# A minibinder for a neocarzinostatin family protein, edit by edit

The starting design was a 71-residue helical minibinder that rested its first and third helices against a neocarzinostatin family protein from Micromonosporaceae.

Target sequence: MSLSRHFRRVLTAAVVMTATAVTTAAPAFAAAVIPLSWTASYAGAQAGGTATYTQDPFGITRTTTVKGVIKTGSGSGCFHAVIDAQGTSWTSPATCSGETAQSFLTTFQAVSIGRVPTVRLCSAAGTSACGTAVPLW

Starting design: QLTGLTLENIEDSLAAASRIAEKIDSPDIERQFRRLRRLARRMERDPDAVTADDVDAYEAILLRIVSFAMQ

Predicted complex (target, then binder):
């Protein structure tokens, strides 16, 4: 089988879903950097924001900045975003029902051709349950 | 965009890491590149035996090579 380029396209899955926004702003198309708008949901709460990255001079890693806001909406309890980046995870501060929506910002490095980093919105209660993972690249 | 390592990605990243090792004369980079190459060859020989730990290691070695190169 030659090199599987078609496999990569087939494997994207689509698994991510949730609405999406087609941002209304026209993206400026530069060579390696296109901001990705992302949204994640769980149990009536929503999170959304952007991810941008810069590539290292060798083309191997990306330094990725994720900005987001959590709104509890009709959700009960507390929620936080969890980012998984190739075996490392980061967890945002929690936002609970009745609180003002809180923003978060984080930066990480990951290998561009490795597993795609994701964000999930999760319950911040003891048994962490989460919605569907959404790609950040 | 959700895909992880593939045989094509392994060959491309190994070639990129080789260029770094050739360009930057560093014992640390050369050691990491040899580890990367050994792991890549093992994964290519038996793709069905590749574990999550193998993928983690491959990604970590690449990140380490870039970190050394950027010092």
């Amino acid at each position: 089988m030659s090199l599987s380029r078609h496999f990569r396209r087939v494997l994207t899955a689509a698994v991510v879903m949730t609405a999406t926004a087609v941002t209304t702003a026209a993206p400026a198309f530069a060579a390696a950097v296109i901001p990705l708008s992302w949204t994640a949901s769980y149990a009536g709460a929503q999170a959304g924001g952007t991810a941008t990255y810069t590539q290292d001079p060798f083309g191997i890693t990306r330094t990725t900045t994720v900005k987001g806001v959590i709104k509890t909406g009709s959700g009960s309890g507390c929620f936080h975003a969890v980012i998984d980046a190739q075996g490392t995870s980061w967890t945002s501060p929690a936002t609970c029902s009745g609180e003002t929506a809180q923003s978060f910002l984080t930066t990480f490095q990951a290998v561009s051709i490795g597993r795609v980093p994701t964000v999930r919105l999760c319950s911040a209660a003891g048994t962490s349950a989460c919605g569907t993972a959404v790609p950040l690249w | 965009q959700l895909t992880g390592l593939t045989l094509e990605n392994i060959e491309d990243s190994l070639a990129a890491a080789s260029r770094i090792a050739e360009k930057i004369d560093s014992p640390d980079i050369e050691r990491q590149f040899r580890r990367l190459r050994r792991l890549a060859r093992r994964m290519e020989r038996d793709p069905d035996a590749v574990t999550a730990d193998d993928v983690d290691a491959y990604e970590a070695i690449l990140l380490r090579i870039v970190s050394f190169a950027m010092q």

All structures and binding outcomes described here came from computational prediction, and none was measured.

From an early loop and helix 1, the binder's Leu5, Asn9 and Ser13 gathered around target Ile113, while Ala16 met target Ile60 and Ile20 met target Phe58. On helix 3, binder Val55, Asp56 and Glu59 faced target Arg115. Further along, Leu62, Leu63, Val66, Ala69 and Met70 covered the target's Gln109, Val111 and much of the stretch from its own Asp56 to Thr61. Each step edited the best design so far, called the parent.

## Step 1: Asparagine 9 to tyrosine

The binder's Asn9, on helix 1, lay against target Ile113. Predicted binding was diminished by a tyrosine here. The variant could not be placed reliably on the target, perhaps because the ring was too bulky for this spot, and the parent stayed.

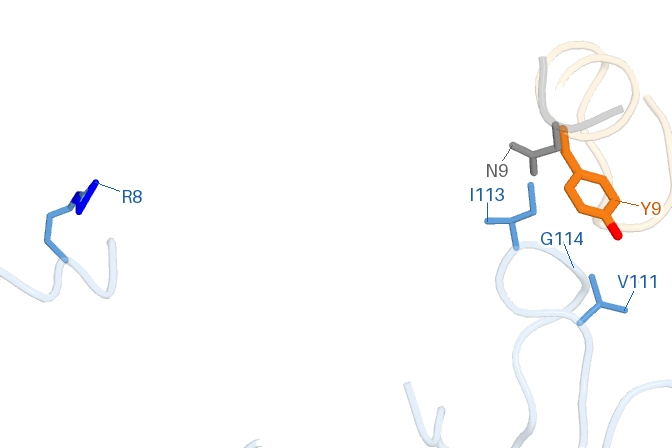
Asparagine 9 to tyrosine, with the old side chain in gray, the new one in orange, and target Arg8, Val111, Ile113 and Gly114 in blue. These views use one predicted model apiece and draw its polar contacts as dashes; the text goes by what most predictions agree on, which may be fewer bonds.

## Step 2: Glutamate 59 to alanine

On binder helix 3, Glu59 touched target Gln86, Val111, Gly114 and Arg115, forming both a salt bridge with the arginine and a hydrogen bond to its backbone. With alanine, the modelled grip tightened, and the edit was carried forward.

Ala59 touched only target Val111, while binder Asp56 gained contact with target Gln86. The cost of stripping water from a partly buried glutamate may have outweighed its polar bonds, whereas a methyl group sits easily beside valine.

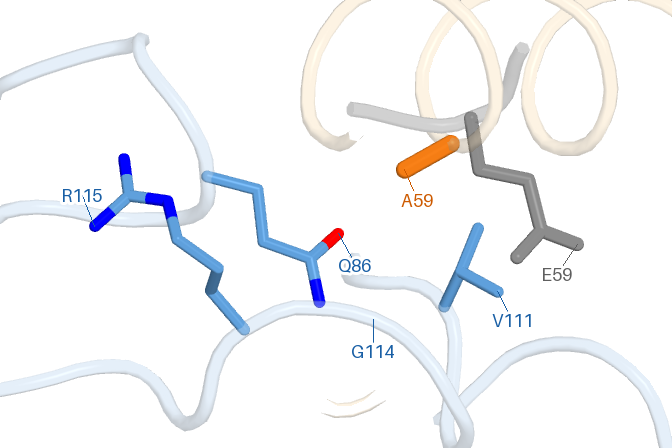
Glutamate 59 to alanine, with target Gln86, Val111, Gly114 and Arg115.

## Step 3: Methionine 70 to lysine

Near the end of helix 3, binder Met70 rested on target Pro57 and Phe58. The lysine variant was predicted to bind far worse and was dropped. No dependable pose emerged. Lysine has a similar reach, but its charged tip probably suited those two nonpolar rings poorly.

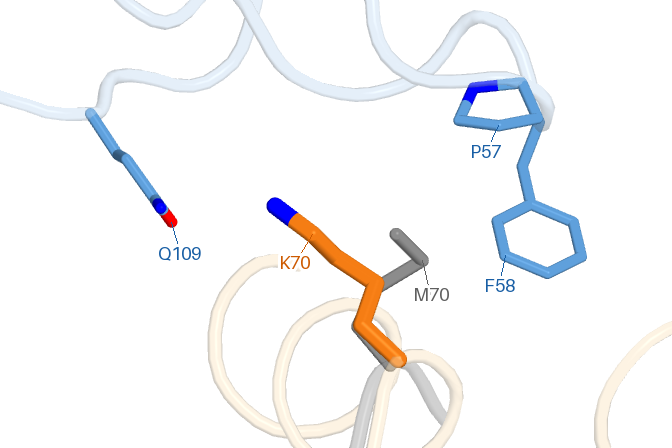
Methionine 70 to lysine, with target Pro57, Phe58 and Gln109.

## Step 4: Isoleucine 20 to threonine

Binder Ile20 reached target Phe58 from helix 1. The threonine variant showed much poorer computed binding, leaving the parent in place. Its position on the target was uncertain. Threonine is branched like isoleucine but smaller and polar, so it likely gave the aromatic ring too little hydrophobic cover.

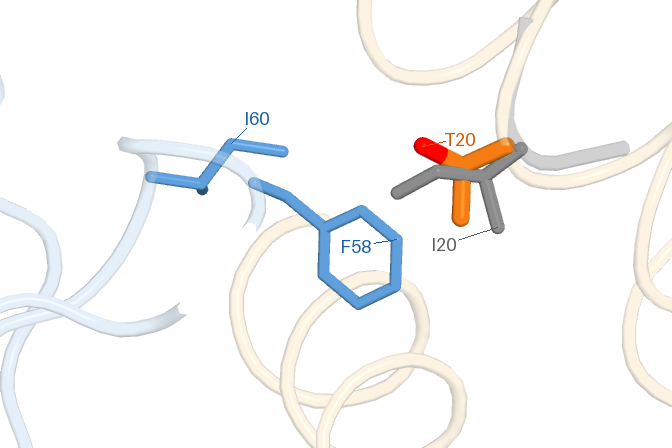
Isoleucine 20 to threonine, overlaid on the parent's pose, with target Phe58 and Ile60.

## Step 5: Valine 55 to tyrosine

In the parent, Val55 on helix 3 only grazed target Arg115. Predicted affinity declined with tyrosine, and the edit was set aside.

Tyr55 found no lasting partner. Binder Leu5 gained a backbone-to-backbone hydrogen bond with target Ile113, but binder Asn9 lost that residue and Met70 lost target Phe58. Such scattered changes suggest that the large ring altered how the binder was seated.

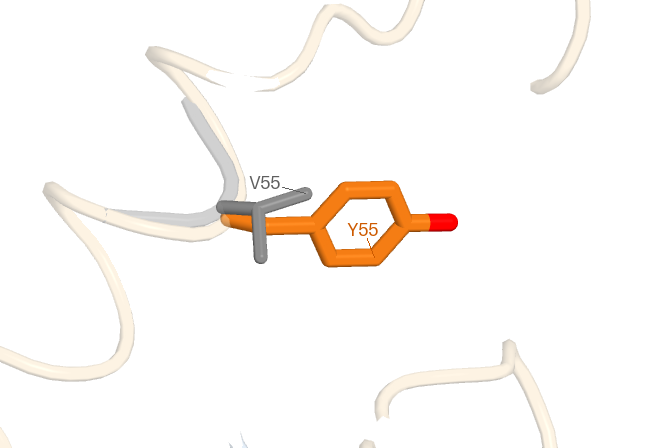
Valine 55 to tyrosine, with the parent overlaid on the new pose and no target residue near enough to draw.

## Step 6: Phenylalanine 68 to leucine

Phe68, on binder helix 3, had no consistent contact with the target. Bearing leucine instead, the binder was predicted to bind more strongly, and it became the parent. Leu68 had no such contact either, so the contacts did not explain the gain. An effect on the binder's own packing is possible.

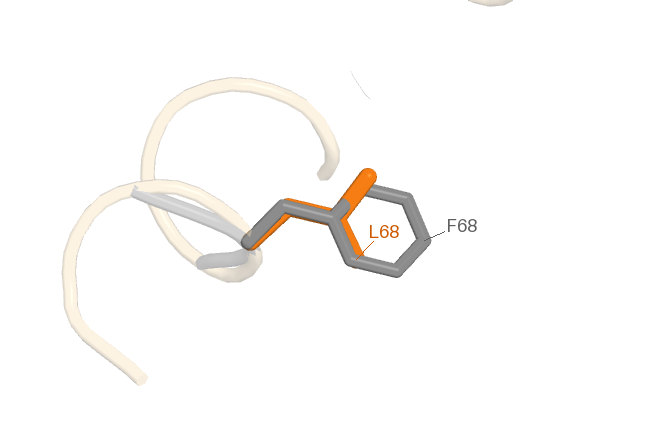
Phenylalanine 68 to leucine, with the parent overlaid on the new pose and no target residue within drawing range.

## Step 7: Serine 67 to glutamine

The neighbouring binder residue, Ser67, also lacked a regular target partner. Predicted binding was essentially unaffected by glutamine, and the parent was retained. The longer side chain reached target Gln109 and formed a hydrogen bond, which may have done little more than replace bonds to water.

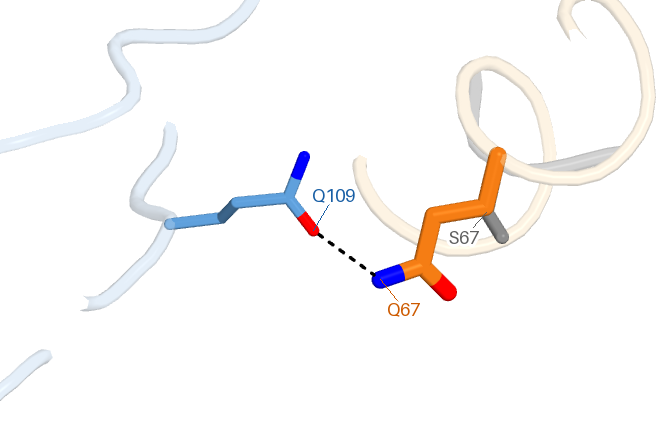
Serine 67 to glutamine, with target Gln109.

## Step 8: Alanine 16 to valine

Ala16, on binder helix 1, sat against target Ile60. Valine left the modelled grip about as it was and was not adopted. Val16 met the same isoleucine, suggesting room for a slightly larger nonpolar group but little reward for it.

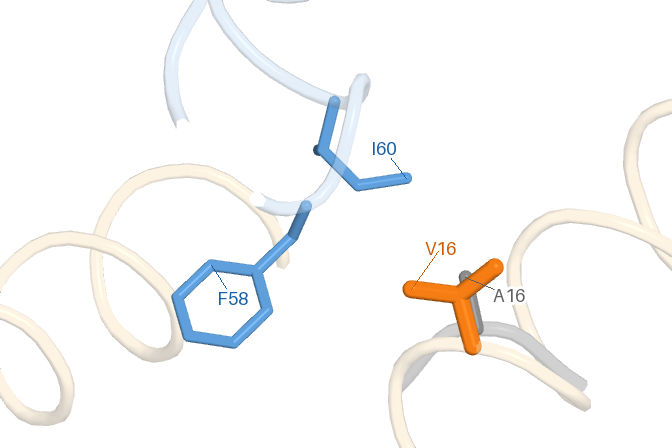
Alanine 16 to valine, with target Phe58 and Ile60.

## Step 9: Asparagine 9 to histidine and serine 13 to arginine

On helix 1, binder Asn9 leaned on target Ile113, which Ser13 only brushed. With histidine and arginine in their places, the design was predicted to bind far worse, and neither edit was kept.

His9 still touched Ile113. Arg13 lay against target Ile60 and Ile113 and hydrogen-bonded to target Ser112, and the pose shifted. Fitting a long, charged side chain against two isoleucines may have displaced the binder, although neither edit was tested alone.

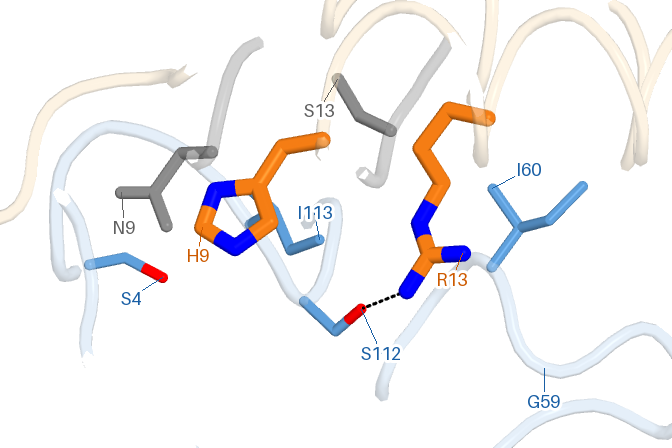
Serine 13 to arginine and asparagine 9 to histidine, with target Ser4, Gly59, Ile60, Ser112 and Ile113.

## Step 10: Asparagine 9 to glutamate

Binder Asn9, still against target Ile113, was next replaced by glutamate. This variant showed better predicted binding and became the parent. Glu9 kept the same partner and formed no salt bridge with the target, so the contacts offered no clear cause. Its extra methylene may have fitted the isoleucine better, or its greater helix propensity may have steadied helix 1.

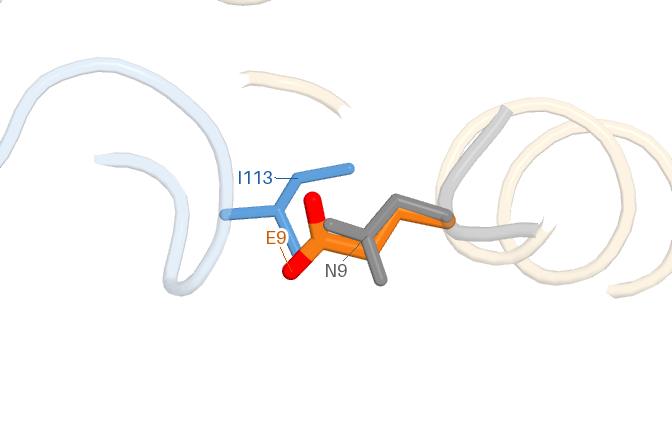
Asparagine 9 to glutamate, with target Ile113.

## Step 11: Valine 66 to glutamine

Val66, on binder helix 3, nestled among the target's Asp56, Ile60 and Thr61. Computed affinity fell sharply with glutamine, and the edit was discarded. The complex had no convincing arrangement. A longer, polar side chain probably fitted badly where a compact nonpolar one had been.

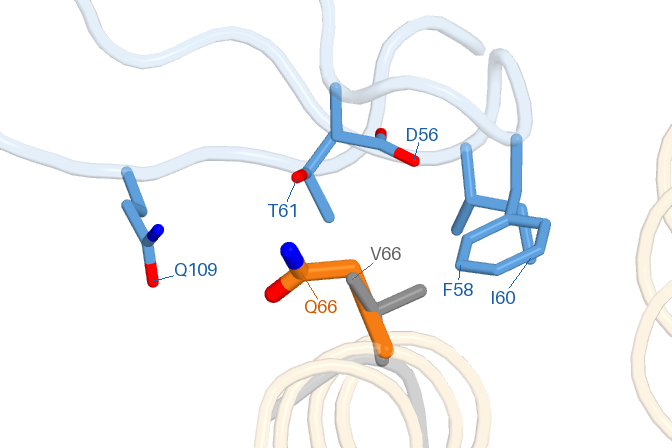
Valine 66 to glutamine, with target Asp56, Phe58, Ile60, Thr61 and Gln109.

## Step 12: Leucine 5 to tyrosine and valine 66 to tyrosine

The binder's loop residue Leu5 touched target Ile113 and Gly114, while Val66 met target Asp56, Ile60 and Thr61. Bearing both tyrosines, the binder was expected to bind far less strongly, so the parent stood. No trustworthy pose was found. Either ring could have crowded its site, and their effects could not be separated.

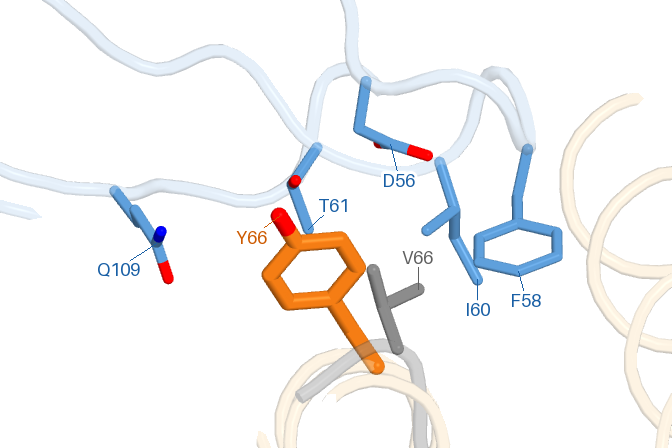
Valine 66 to tyrosine, with target Asp56, Phe58, Ile60, Thr61 and Gln109.

## Step 13: Threonine 3 to lysine and serine 67 to glutamine

Thr3, in the binder's early loop, skimmed target Arg115, and binder Ser67 had no stable contact. Predicted binding was enhanced by the pair of edits, and both were carried forward.

Lys3 likewise only skimmed Arg115, while Gln67 again hydrogen-bonded to target Gln109. Glutamine alone had made little difference in step 7, which hints at a role for the lysine or the combination. However, that earlier parent lacked Glu9, and lysine was never tried alone, so the source of the gain remained unclear.

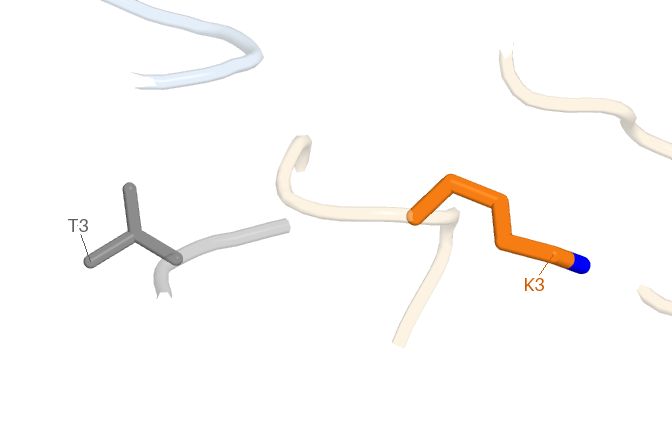
Threonine 3 to lysine, with the parent overlaid on the new pose and no target residue close enough to appear.

## Step 14: Leucine 62 to aspartate

From helix 3, binder Leu62 spanned target Ile60 and Val111. Aspartate greatly loosened the modelled grip and was rejected. The variant had no well-defined placement, likely because a short, charged side chain could neither bridge those hydrophobic residues nor tolerate burial between them.

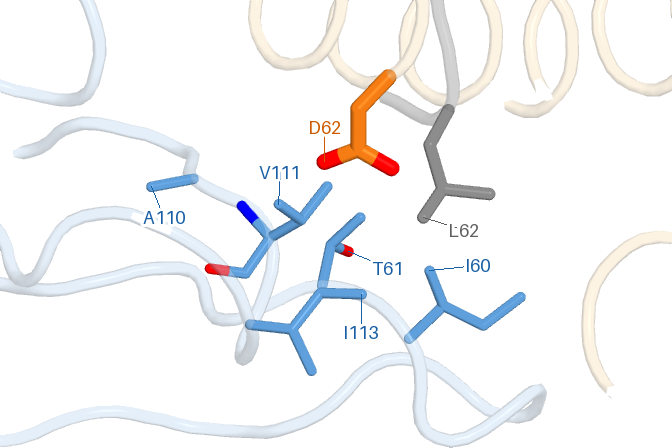
Leucine 62 to aspartate, overlaid on the parent's pose, with target Ile60, Thr61, Ala110, Val111 and Ile113.

## Step 15: Leucine 5 to serine

Binder Leu5 lay across Ile113 and Gly114 in a target loop. The serine variant was computed to bind far worse, and leucine stayed. Ser5 made no persistent contact, which suggests that the binder's loop needed a sizeable nonpolar side chain to anchor it.

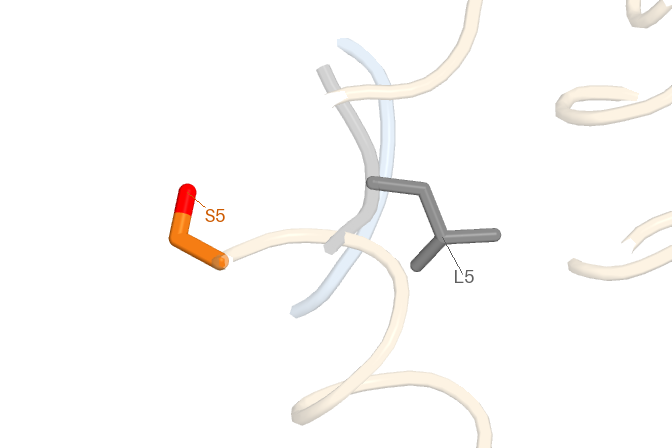
Leucine 5 to serine, with the parent overlaid on the new pose and no target residue near enough to show.

## Step 16: Leucine 62 to methionine

Binder Leu62, against target Ile60 and Val111, was changed to methionine. The variant showed roughly unchanged predicted binding and did not replace the parent. Met62 kept both partners, while binder Ala59 gained contact with target Val111 and binder Ala16 lost target Ile60. A flexible hydrophobic chain of similar size apparently did the same job.

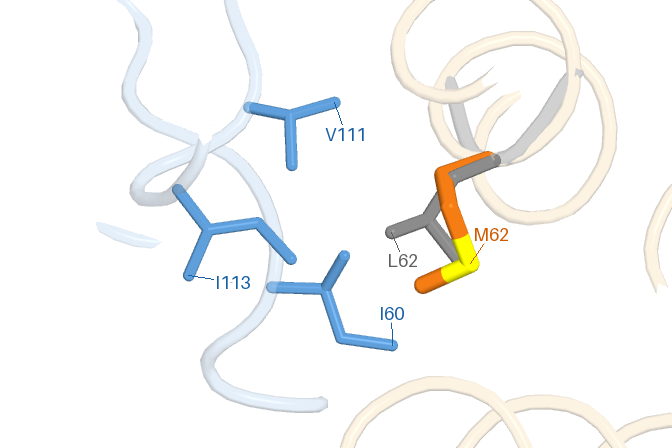
Leucine 62 to methionine, with target Ile60, Val111 and Ile113.

## Step 17: Leucine 5 to methionine and leucine 62 to isoleucine

In the parent, Leu5 covered target Ile113 and Gly114, and Leu62 covered target Ile60 and Val111. Predicted affinity declined steeply with the two edits, and both were dropped.

Met5 held only Gly114, whereas Ile62 retained both partners. Binder Val55 and Ala59 picked up contacts with target Arg115 and Val111, respectively. The lost Ile113 contact may have mattered, as may isoleucine's branching close to the helix backbone, but neither edit was isolated.

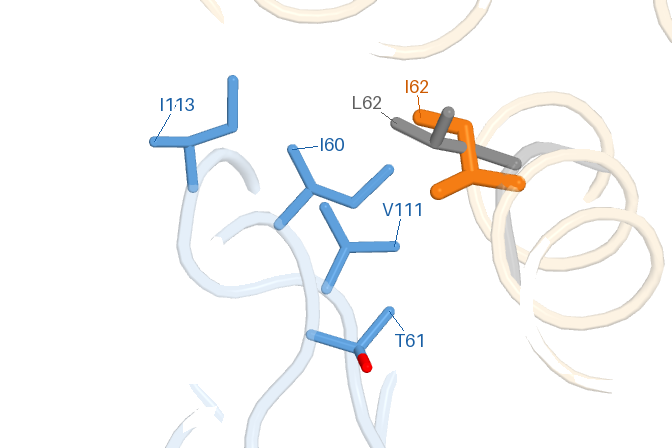
Leucine 62 to isoleucine, with target Ile60, Thr61, Val111 and Ile113.

## Step 18: Leucine 5 to valine

Binder Leu5, on target Ile113 and Gly114, was changed to valine. With this edit the binder was predicted to bind less strongly, and the parent was kept. Val5 touched only Ile113, and binder Asp56 lost its hydrogen bond to the backbone of target Gly87. Valine probably preserved some of the packing that serine had lost but was too short to cover both residues.

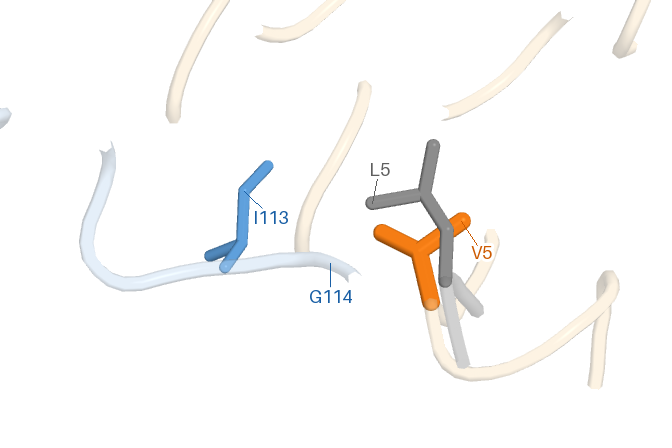
Leucine 5 to valine, with target Ile113 and Gly114.

## The edits carried forward

The best design was the one from step 13, with far better predicted binding than the start and a confidently modelled interface. It carried threonine 3 to lysine, asparagine 9 to glutamate, glutamate 59 to alanine, serine 67 to glutamine and phenylalanine 68 to leucine.

Final design: QLKGLTLEEIEDSLAAASRIAEKIDSPDIERQFRRLRRLARRMERDPDAVTADDVDAYAAILLRIVQLAMQ

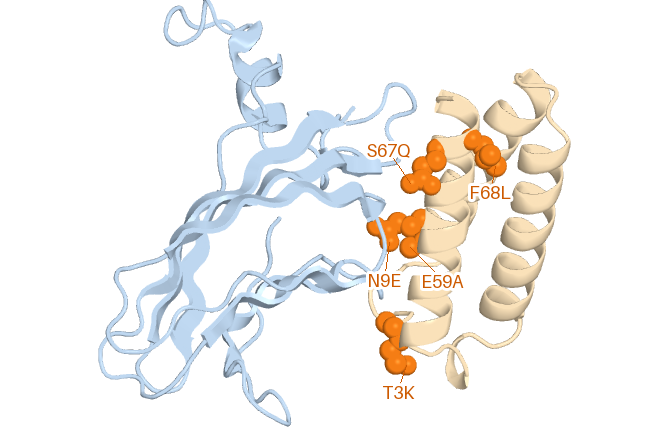
The whole final complex, with the target in pale blue, the binder in pale orange, and side chains that differ from the start as orange spheres.

## What this target wants from a binder

The predictions favored closely fitted hydrophobic side chains at the main contacts. Binder Ile20, Ala69 and Met70 covered target Phe58, and a compact Val66 sat by target Ile60 and Thr61. Leucine or methionine at binder position 62 bridged target Ile60 and Val111, while alanine or valine served at position 16. At position 5, only leucine among the residues tried was seen to cover both target Ile113 and Gly114.

Around that core, the predictions preferred alanine to glutamate at binder position 59, glutamate at 9, and leucine to phenylalanine at the noncontacting position 68. In the final model, binder Asp56 formed a salt bridge with target Arg115 and a hydrogen bond to the backbone of target Gly87, and binder Gly4 paired backbones with target Gly114, though neither binder position was edited. The bond from binder Gln67 to target Gln109 brought no clear gain alone.

The predictions disfavored charged or polar replacements at binder positions 5, 20, 62, 66 and 70, tyrosine at 9 or 55, and histidine 9 combined with arginine 13. Preserving the nonpolar fit was a better guide to predicted binding than adding hydrogen bonds or keeping every salt bridge.